# Changing a minibinder against Sedimentisphaera SigV

Target, RNA polymerase sigma factor SigV from Sedimentisphaera: MLDKVKNIEFVNLLTSNYHRIYNFILSMVPNRTEADDIMQEASIVMMEKFEELSSSEEFLPWAFTVAKFQVLKYLKKKGDRAVLNEKLIRMLSEQSRKRSENLDDWIDALQECVGKLPNLDRELVDMKYNQQCTANEIAGHTGLPAPKVYRRIYKIHELLQRCVRFVMGESK

Starting minibinder: LSKGEKITMREALRLFLSESRPLFHILMELNEMLKNKKISKSRRVAIKIVKDMIKYKIEAKKKEIFAMVDDNDN

Structure prediction before any mutation:
């Protein structure tokens, strides 16, 4: 019973901090395949040791400590090809990393679809994502209760996803 | 995994991380895009919408996978 609550708390903290921990690992091991493996093993170790953490506010410094240990353990097992040249390895890793062209195409399509929204829906999107309005502020502008604002945003997301599939399928 | 199948917390975490890895990478790429202060307002809005869609997918996977964890006190 209490272990289940701790497990949920851990998964939420890990999910919220995934990018920070991963980037920390990547800074020490600039290779995505290796960083992915280390991230997974480090996450398992963090889960197994999570009950030792006295405060959730200390999660990230503690997670960095676990991750650093797992990087050092990984490097020791890999052997000591202290790499041909660390500078060369960093350069090669940066060249192999490239942005997904599919993601840019998806964002382009979504941008077009947002422009096609009815004026009220486009105003909702602008209030939420550009003006950073709270649900209550949006409700005040639309005359809708805050729960209905959340429901409307969800429906807009579904509408945009269908529009994007149409735009991208028709373009090809 | 449709019929009351139970897994350990360790198995659930491994499954969650392996299935969510592409989604986490997309989120990190979107965050990098948002660092460019020269992108248009409309593109910035679109990127933030995609981030929410990806976060929703991660939360759905979290709920699905961790619901399979055995909750008895073995």
């Amino acid at each position: 019973m209490l272990d289940k609550v701790k497990n949920i708390e851990f998964v939420n903290l890990l999910t919220s901090n995934y990018h920070r921990i991963y980037n920390f690992i990547l800074s020490m091991v600039p290779n995505r395949t290796e960083a992915d493996d280390i991230m997974q093993e480090a996450s398992i170790v963090m889960m197994e040791k999570f009950e030792e953490l006295s405060s959730s506010e200390e999660f990230l410094p503690w997670a960095f400590t676990v991750a650093k240990f797992q990087v050092l353990k990984y490097l020791k097992k890999k052997g000591d090809r202290a790499v041909l040249n660390e500078k060369l390895i960093r350069m090669l890793s940066e060249q192999s990393r490239k942005r997904s062209e599919n993601l840019d195409d998806w964002i382009d399509a979504l941008q077009e679809c947002v422009g096609k929204l009815p004026n009220l829906d486009r105003e909702l999107v602008d209030m939420k994502y550009n003006q950073q309005c709270t649900a209550n502020e949006i409700a005040g502008h639309t005359g809708l209760p805050a729960p209905k604002v959340y429901r409307r945003i969800y429906k807009i997301h579904e509408l945009l996803q269908r529009c994007v599939r149409f735009v991208m399928g028709e373009s090809k | 995994l449709s019929k009351g199948e139970k897994i350990t917390m360790r198995e659930a975490l491994r499954l969650f991380l392996s299935e969510s890895r592409p989604l986490f990478h997309i989120l990190m790429e979107l965050n990098e895009m948002l660092k460019n202060k020269k992108i248009s307002k409309s593109r910035r809005v679109a990127i933030k919408i995609v981030k929410d869609m990806i976060k929703y997918k991660i939360e759905a996977k979290k709920k699905e996978i961790f619901a399979m964890v055995d909750d008895n006190d073995n």

However plausible they look, all structures and binding effects here are computed, not measured.

## Mutant 1: p.His25Asp, p.Met28Arg, p.Ala60Asp

Q: Do these changes cost any predicted binding?

A: No, predicted binding holds, and the parent sequence stays. In binder helix 1, Asp25 gives up histidine's hydrogen bonds to target Arg32 and Asp36, while Arg28 loses methionine's packing against target His19 and Tyr22. Each lands near a like charge, and binder Asp60 makes no lasting contact. The contacts do not explain this tolerance.

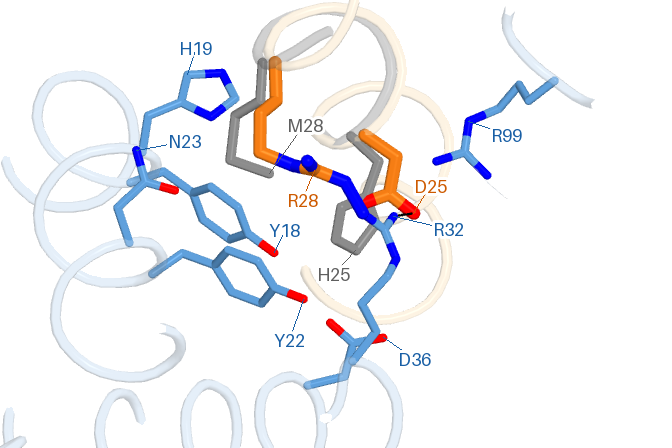
Close-up of p.Met28Arg and p.His25Asp by target Tyr22, Arg32 and Asp36, with old side chains gray, new ones orange and target residues blue. Here and below, any dashes link polar atoms that lie close in one sampled model; a bond that most other predictions lack is treated as absent in the text.

## Mutant 2: p.Val45Thr, p.Val50Glu

Q: Would this mutant be predicted to bind differently from the parent sequence?

A: Yes, more strongly in the model, and it becomes the parent sequence. In binder helix 2, Thr45 replaces valine's packing on target Tyr129 and Asn130 with a hydrogen bond to Asn130. Glu50 still lies against target Trp106, now hydrogen-bonds to it, and reaches Ile107. Supplying polar partners plausibly helps, though neither change is isolated.

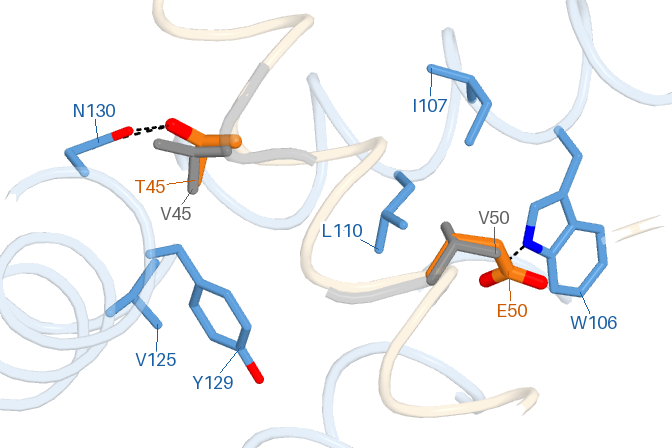
p.Val50Glu and p.Val45Thr beside target Trp106, Ile107 and Asn130.

## Mutant 3: p.Lys62Asn, p.Phe66Arg, p.Asp73Thr

Q: Is predicted binding preserved in this mutant?

A: Yes, essentially, and the parent sequence is kept. Late in helix 2, binder Asn62 hydrogen-bonds to target Asn7 instead of Asn12, keeping Val11 but losing Thr15. Binder Arg66 shifts from target Val11 to Asn7, and loop residue Thr73 has no stable partner. This patch seems to accept alternative contacts.

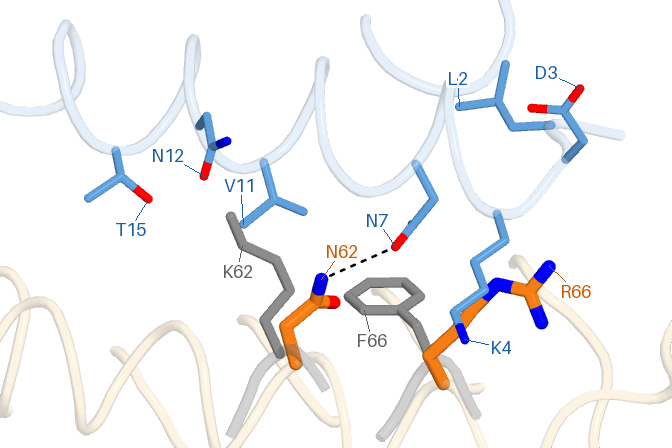
p.Lys62Asn and p.Phe66Arg near target Asn7, Val11 and Asn12.

## Mutant 4: p.Lys48Leu, p.Ile49Val, p.Glu50Asp

Q: What do these changes do to predicted affinity?

A: They lower it, so the parent sequence stands. In helix 2, binder Val49 retains target Tyr129 but loses isoleucine's reach to Leu110 and Leu160, possibly underfilling a hydrophobic patch. Binder Leu48 cannot make lysine's hydrogen bond to the target Tyr129 backbone. Binder Asp50 keeps its bond to target Trp106 but packs against Ile107 and Leu110 instead of the ring.

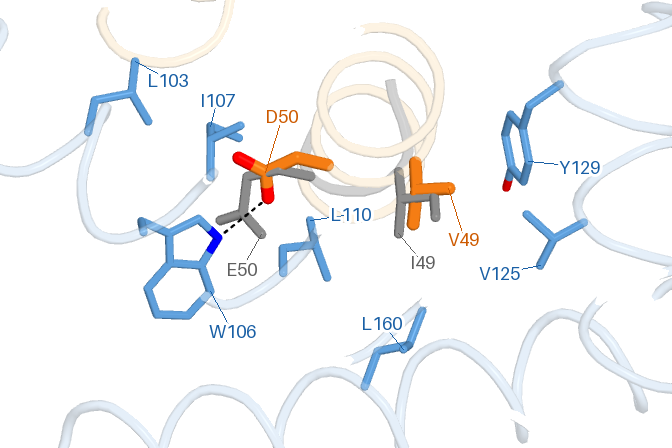
p.Ile49Val and p.Glu50Asp among target Trp106, Leu110, Tyr129 and Leu160.

## Mutant 5: p.Phe24Leu, p.Asp52Ser

Q: Is there a predicted cost in binding?

A: Yes, modelled binding falls, and both changes are dropped. Binder Leu24, in helix 1, keeps target Tyr18 but loses Thr15. Ser52, in helix 2, still touches target Tyr129 but loses aspartate's hydrogen bond to it and the contact with His157. Either smaller side chain could be responsible.

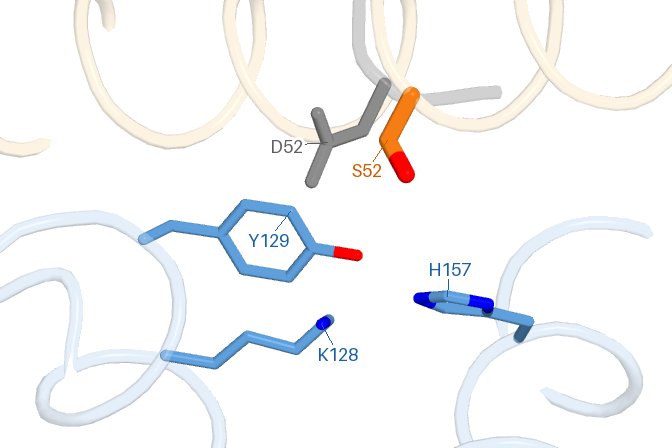
p.Asp52Ser beside target Tyr129 and His157.

## Mutant 6: p.Asp52Phe, p.Tyr56Glu, p.Met68His

Q: Would these helix 2 changes alter predicted binding?

A: Yes, it strengthens, and this becomes the parent sequence. Binder Phe52 forfeits the hydrogen bond to target Tyr129 but packs across Lys128, Tyr129 and His157. Binder Glu56 loses tyrosine's contact with target His157, and position 68 remains without a partner. The broad aromatic face at 52 is the likeliest contributor, though it is not tested alone.

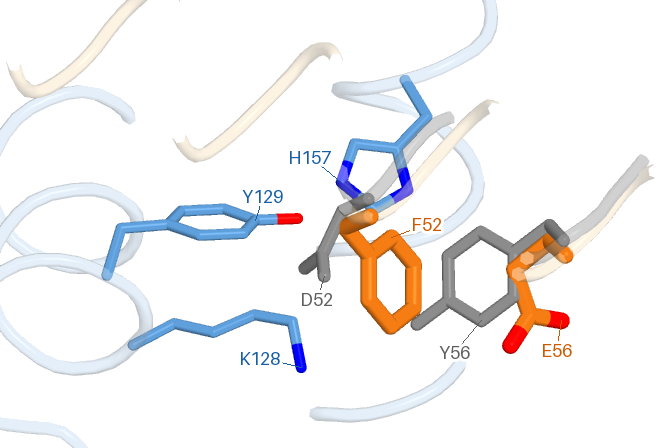
p.Asp52Phe and p.Tyr56Glu near target Lys128, Tyr129 and His157.

## Mutant 7: p.Leu13Tyr, p.Phe24Asp

Q: Is predicted binding preserved with these helix 1 changes?

A: No, it is reduced, and the parent sequence remains. Binder Leu13 nestles among target Phe10, Ser43, Ile44 and Met47; tyrosine gains Val11 but leaves Ser43 and Ile44. Binder Arg14 also loses its salt bridge to target Glu41, suggesting that the bulkier ring disturbs its neighbours. Meanwhile, binder Asp24 puts a charge against target Tyr18 and loses Thr15.

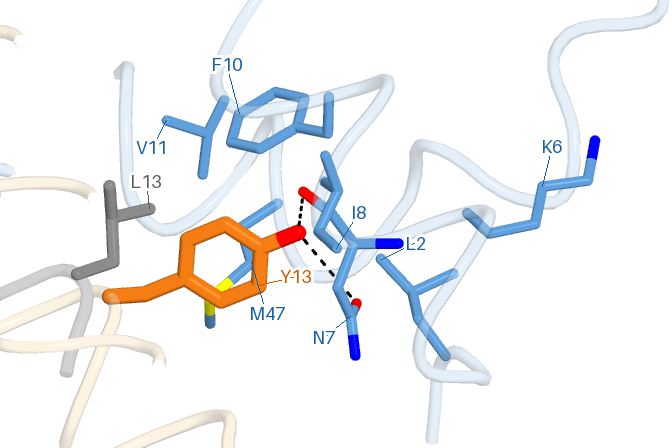
p.Leu13Tyr beside target Phe10, Val11 and Met47.

## Mutant 8: p.Phe16Leu, p.Phe52Ile

Q: What happens to predicted affinity here?

A: It drops, and neither change is kept. Binder Ile52 touches only target Tyr129, losing Lys128 and His157. Position 16, in binder helix 1, merely grazes target Val11 and Thr15 either way, although nearby binder Leu13 loses target Phe10. Position 52 probably needs reach as well as hydrophobicity.

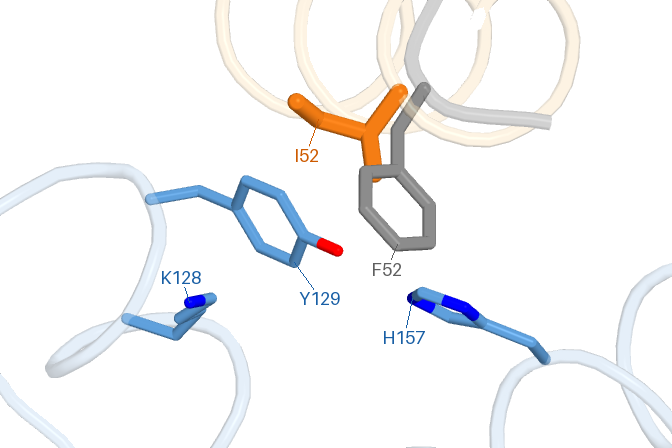
p.Phe52Ile facing target Lys128, Tyr129 and His157.

## Mutant 9: p.Thr8Ser, p.Met33Lys, p.Lys57Gln

Q: Do these changes cost any predicted binding?

A: Yes, it weakens, so the parent sequence stays. Binder Lys33, in helix 1, keeps methionine's contact with target Leu103, adds Ile107 and forms a salt bridge to Asp104. Binder positions 8 and 57 have no lasting partners. Elsewhere, binder Glu50 loses target Ile107 and binder Phe52 loses target Lys128. The new bridge may not repay placing a charge beside hydrophobic residues.

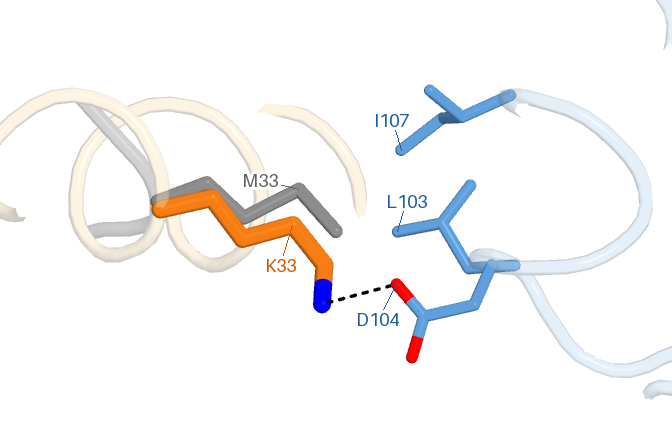
p.Met33Lys near target Leu103, Asp104 and Ile107.

## Mutant 10: p.Met53Ile, p.Asp71Glu

Q: Would this mutant be expected to bind any differently?

A: No, modelled binding is about the same, and the parent sequence is retained. Binder Ile53, in helix 2, contacts target His157 and Gln161 as methionine does. The longer Glu71 forms a salt bridge with target Lys4, perhaps worth little from a binder loop that may be mobile.

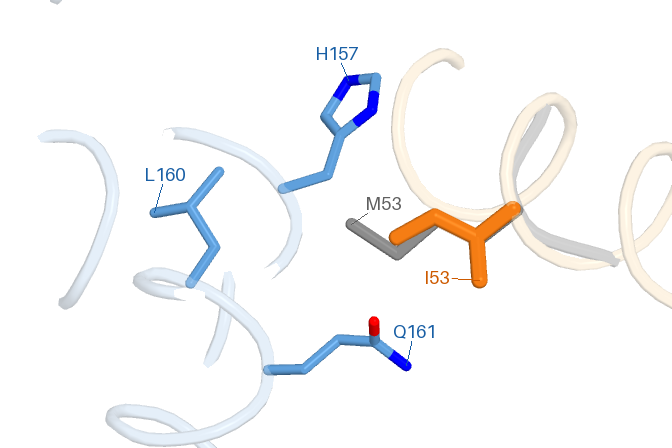
p.Met53Ile beside target His157 and Gln161.

## Mutant 11: p.Met53Trp, p.Val69His

Q: Is predicted binding preserved in this mutant?

A: No, it declines, and the changes are discarded. Binder Trp53 keeps target Gln161 but trades His157 for Leu110 and Leu160. Binder Ile49 loses target Leu160 and binder Phe52 loses target Lys128, suggesting crowding by the large ring. In the binder loop, His69 only brushes the target, much like valine.

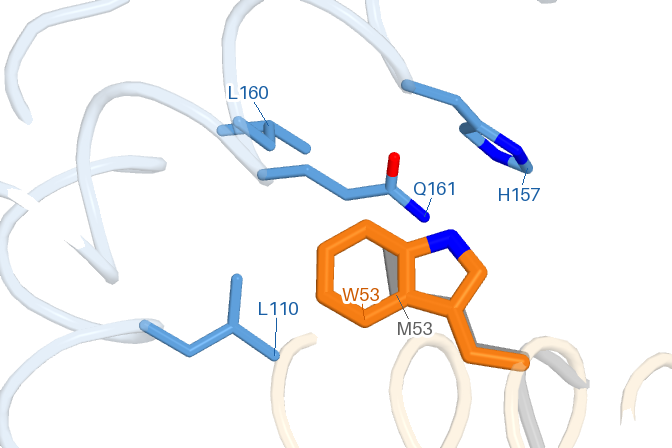
p.Met53Trp among target Leu110, His157, Leu160 and Gln161.

## Mutant 12: p.Glu29Asn, p.Arg43Tyr, p.Ile47Val

Q: What do these changes do to predicted affinity?

A: They lower it, leaving the parent sequence in place. In helix 2, binder Tyr43 packs against target Ile107 and Gln111 but lacks arginine's salt bridges to Asp104 and Asp108 and its hydrogen bond to Gln111. Binder Val47 keeps target Ile107. The shorter Asn29, in binder helix 1, loses a hydrogen bond to the target Ser100 backbone and scarcely reaches Leu103. The missing polar contacts are plausible causes.

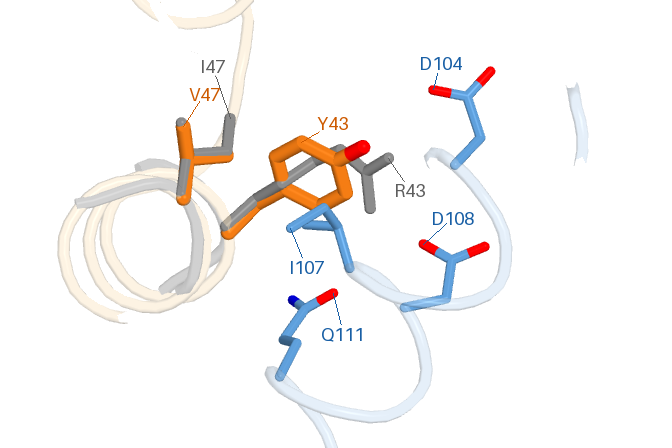
p.Arg43Tyr and p.Ile47Val near target Asp104, Ile107, Asp108 and Gln111.

## Mutant 13: p.Pro22Tyr, p.Ile26Asn, p.Ile58Ser

Q: Is there a predicted cost in binding?

A: Yes, computed binding weakens, and the parent sequence stands. In binder helix 1, polar Asn26 largely abandons isoleucine's packing on target Leu103, and His25 loses its hydrogen bond to target Arg32. Binder positions 22 and 58 make little or no contact either way, though changing them could affect the fold.

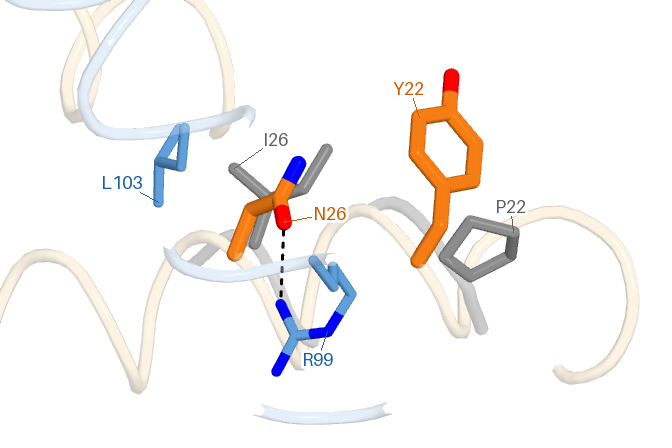
p.Ile26Asn and p.Pro22Tyr near target Arg99 and Leu103.

## Mutant 14: p.Lys48Leu, p.Met53Ile

Q: Would this pair alter predicted binding?

A: Essentially not, and the parent sequence is kept. Binder Leu48 rests on target Tyr129, which is all lysine does in this parent sequence, and binder Ile53 retains target His157 and Gln161. This hints that mutant 4 suffers mainly from shortening positions 49 or 50, although its background differs.

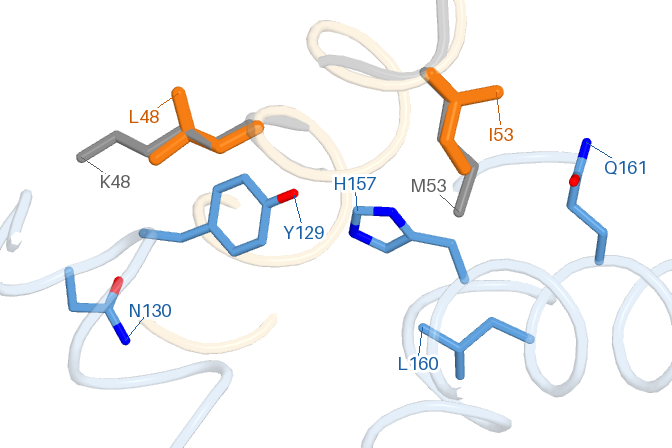
p.Met53Ile and p.Lys48Leu beside target Tyr129, His157 and Gln161.

## Mutant 15: p.Met28Tyr, p.Arg43Ile, p.Ile47Leu

Q: Is predicted binding preserved with these changes?

A: No, it falls sharply, and none is kept. Binder Ile43 still packs but loses the salt bridges to target Asp104 and Asp108 and the hydrogen bond to Gln111. Binder Leu47 moves from target Ile107 to Trp106 and Leu110, while binder Tyr28 leaves target His19 and Tyr22 for Asn23 and Arg99. Binder Ile26, Glu29 and Leu30 all lose target Leu103, suggesting a wider shift that no single change can be blamed for.

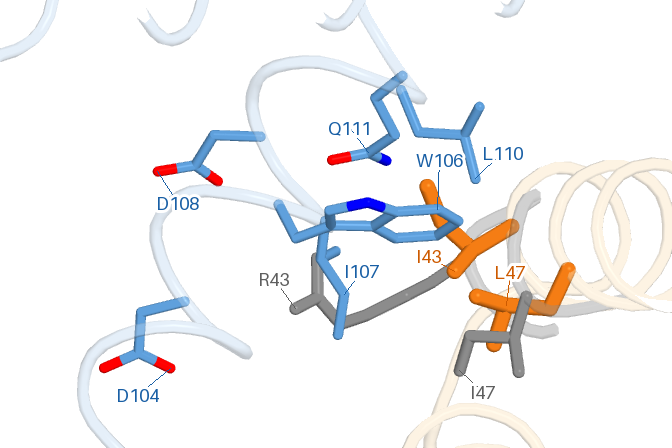
p.Arg43Ile and p.Ile47Leu among target Asp104, Trp106, Ile107 and Asp108.

## The resulting design

Mutant 6 is the best overall, predicted to bind far better than the start. It carries p.Val45Thr, p.Val50Glu, p.Asp52Phe, p.Tyr56Glu and p.Met68His.

Final sequence: LSKGEKITMREALRLFLSESRPLFHILMELNEMLKNKKISKSRRTAIKIEKFMIKEKIEAKKKEIFAHVDDNDN

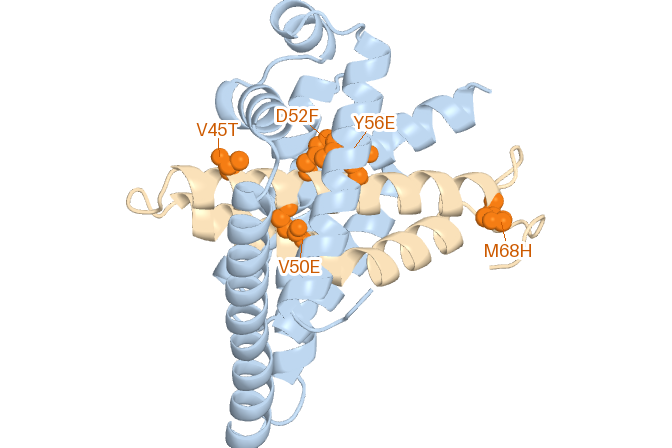
The final complex, with the target pale blue, the binder pale orange and side chains differing from the start as orange spheres.

## What this target wants

Because changes come in groups, these preferences are inferences. In binder helix 1, the predictions favor leucine at 13 against target Phe10, Ile44 and Met47, phenylalanine at 24 across Thr15 and Tyr18, and hydrophobic side chains at 26 and 33 beside Leu103.

In helix 2, they favor arginine at 43 for target Asp104 and Asp108, hydrogen-bonding threonine at 45 and glutamate at 50 for Asn130 and Trp106, isoleucine at 49 against Leu110 and Leu160, and phenylalanine at 52 across Lys128, Tyr129 and His157. Binder positions 48, 62 and 66 tolerate the alternatives tried, and 53 accepts methionine or isoleucine.

The predictions disfavor bulky rings at binder positions 13 and 53, smaller side chains at 24 and 49, anything that covers less of the target at 52, and removing the positive charge at 43.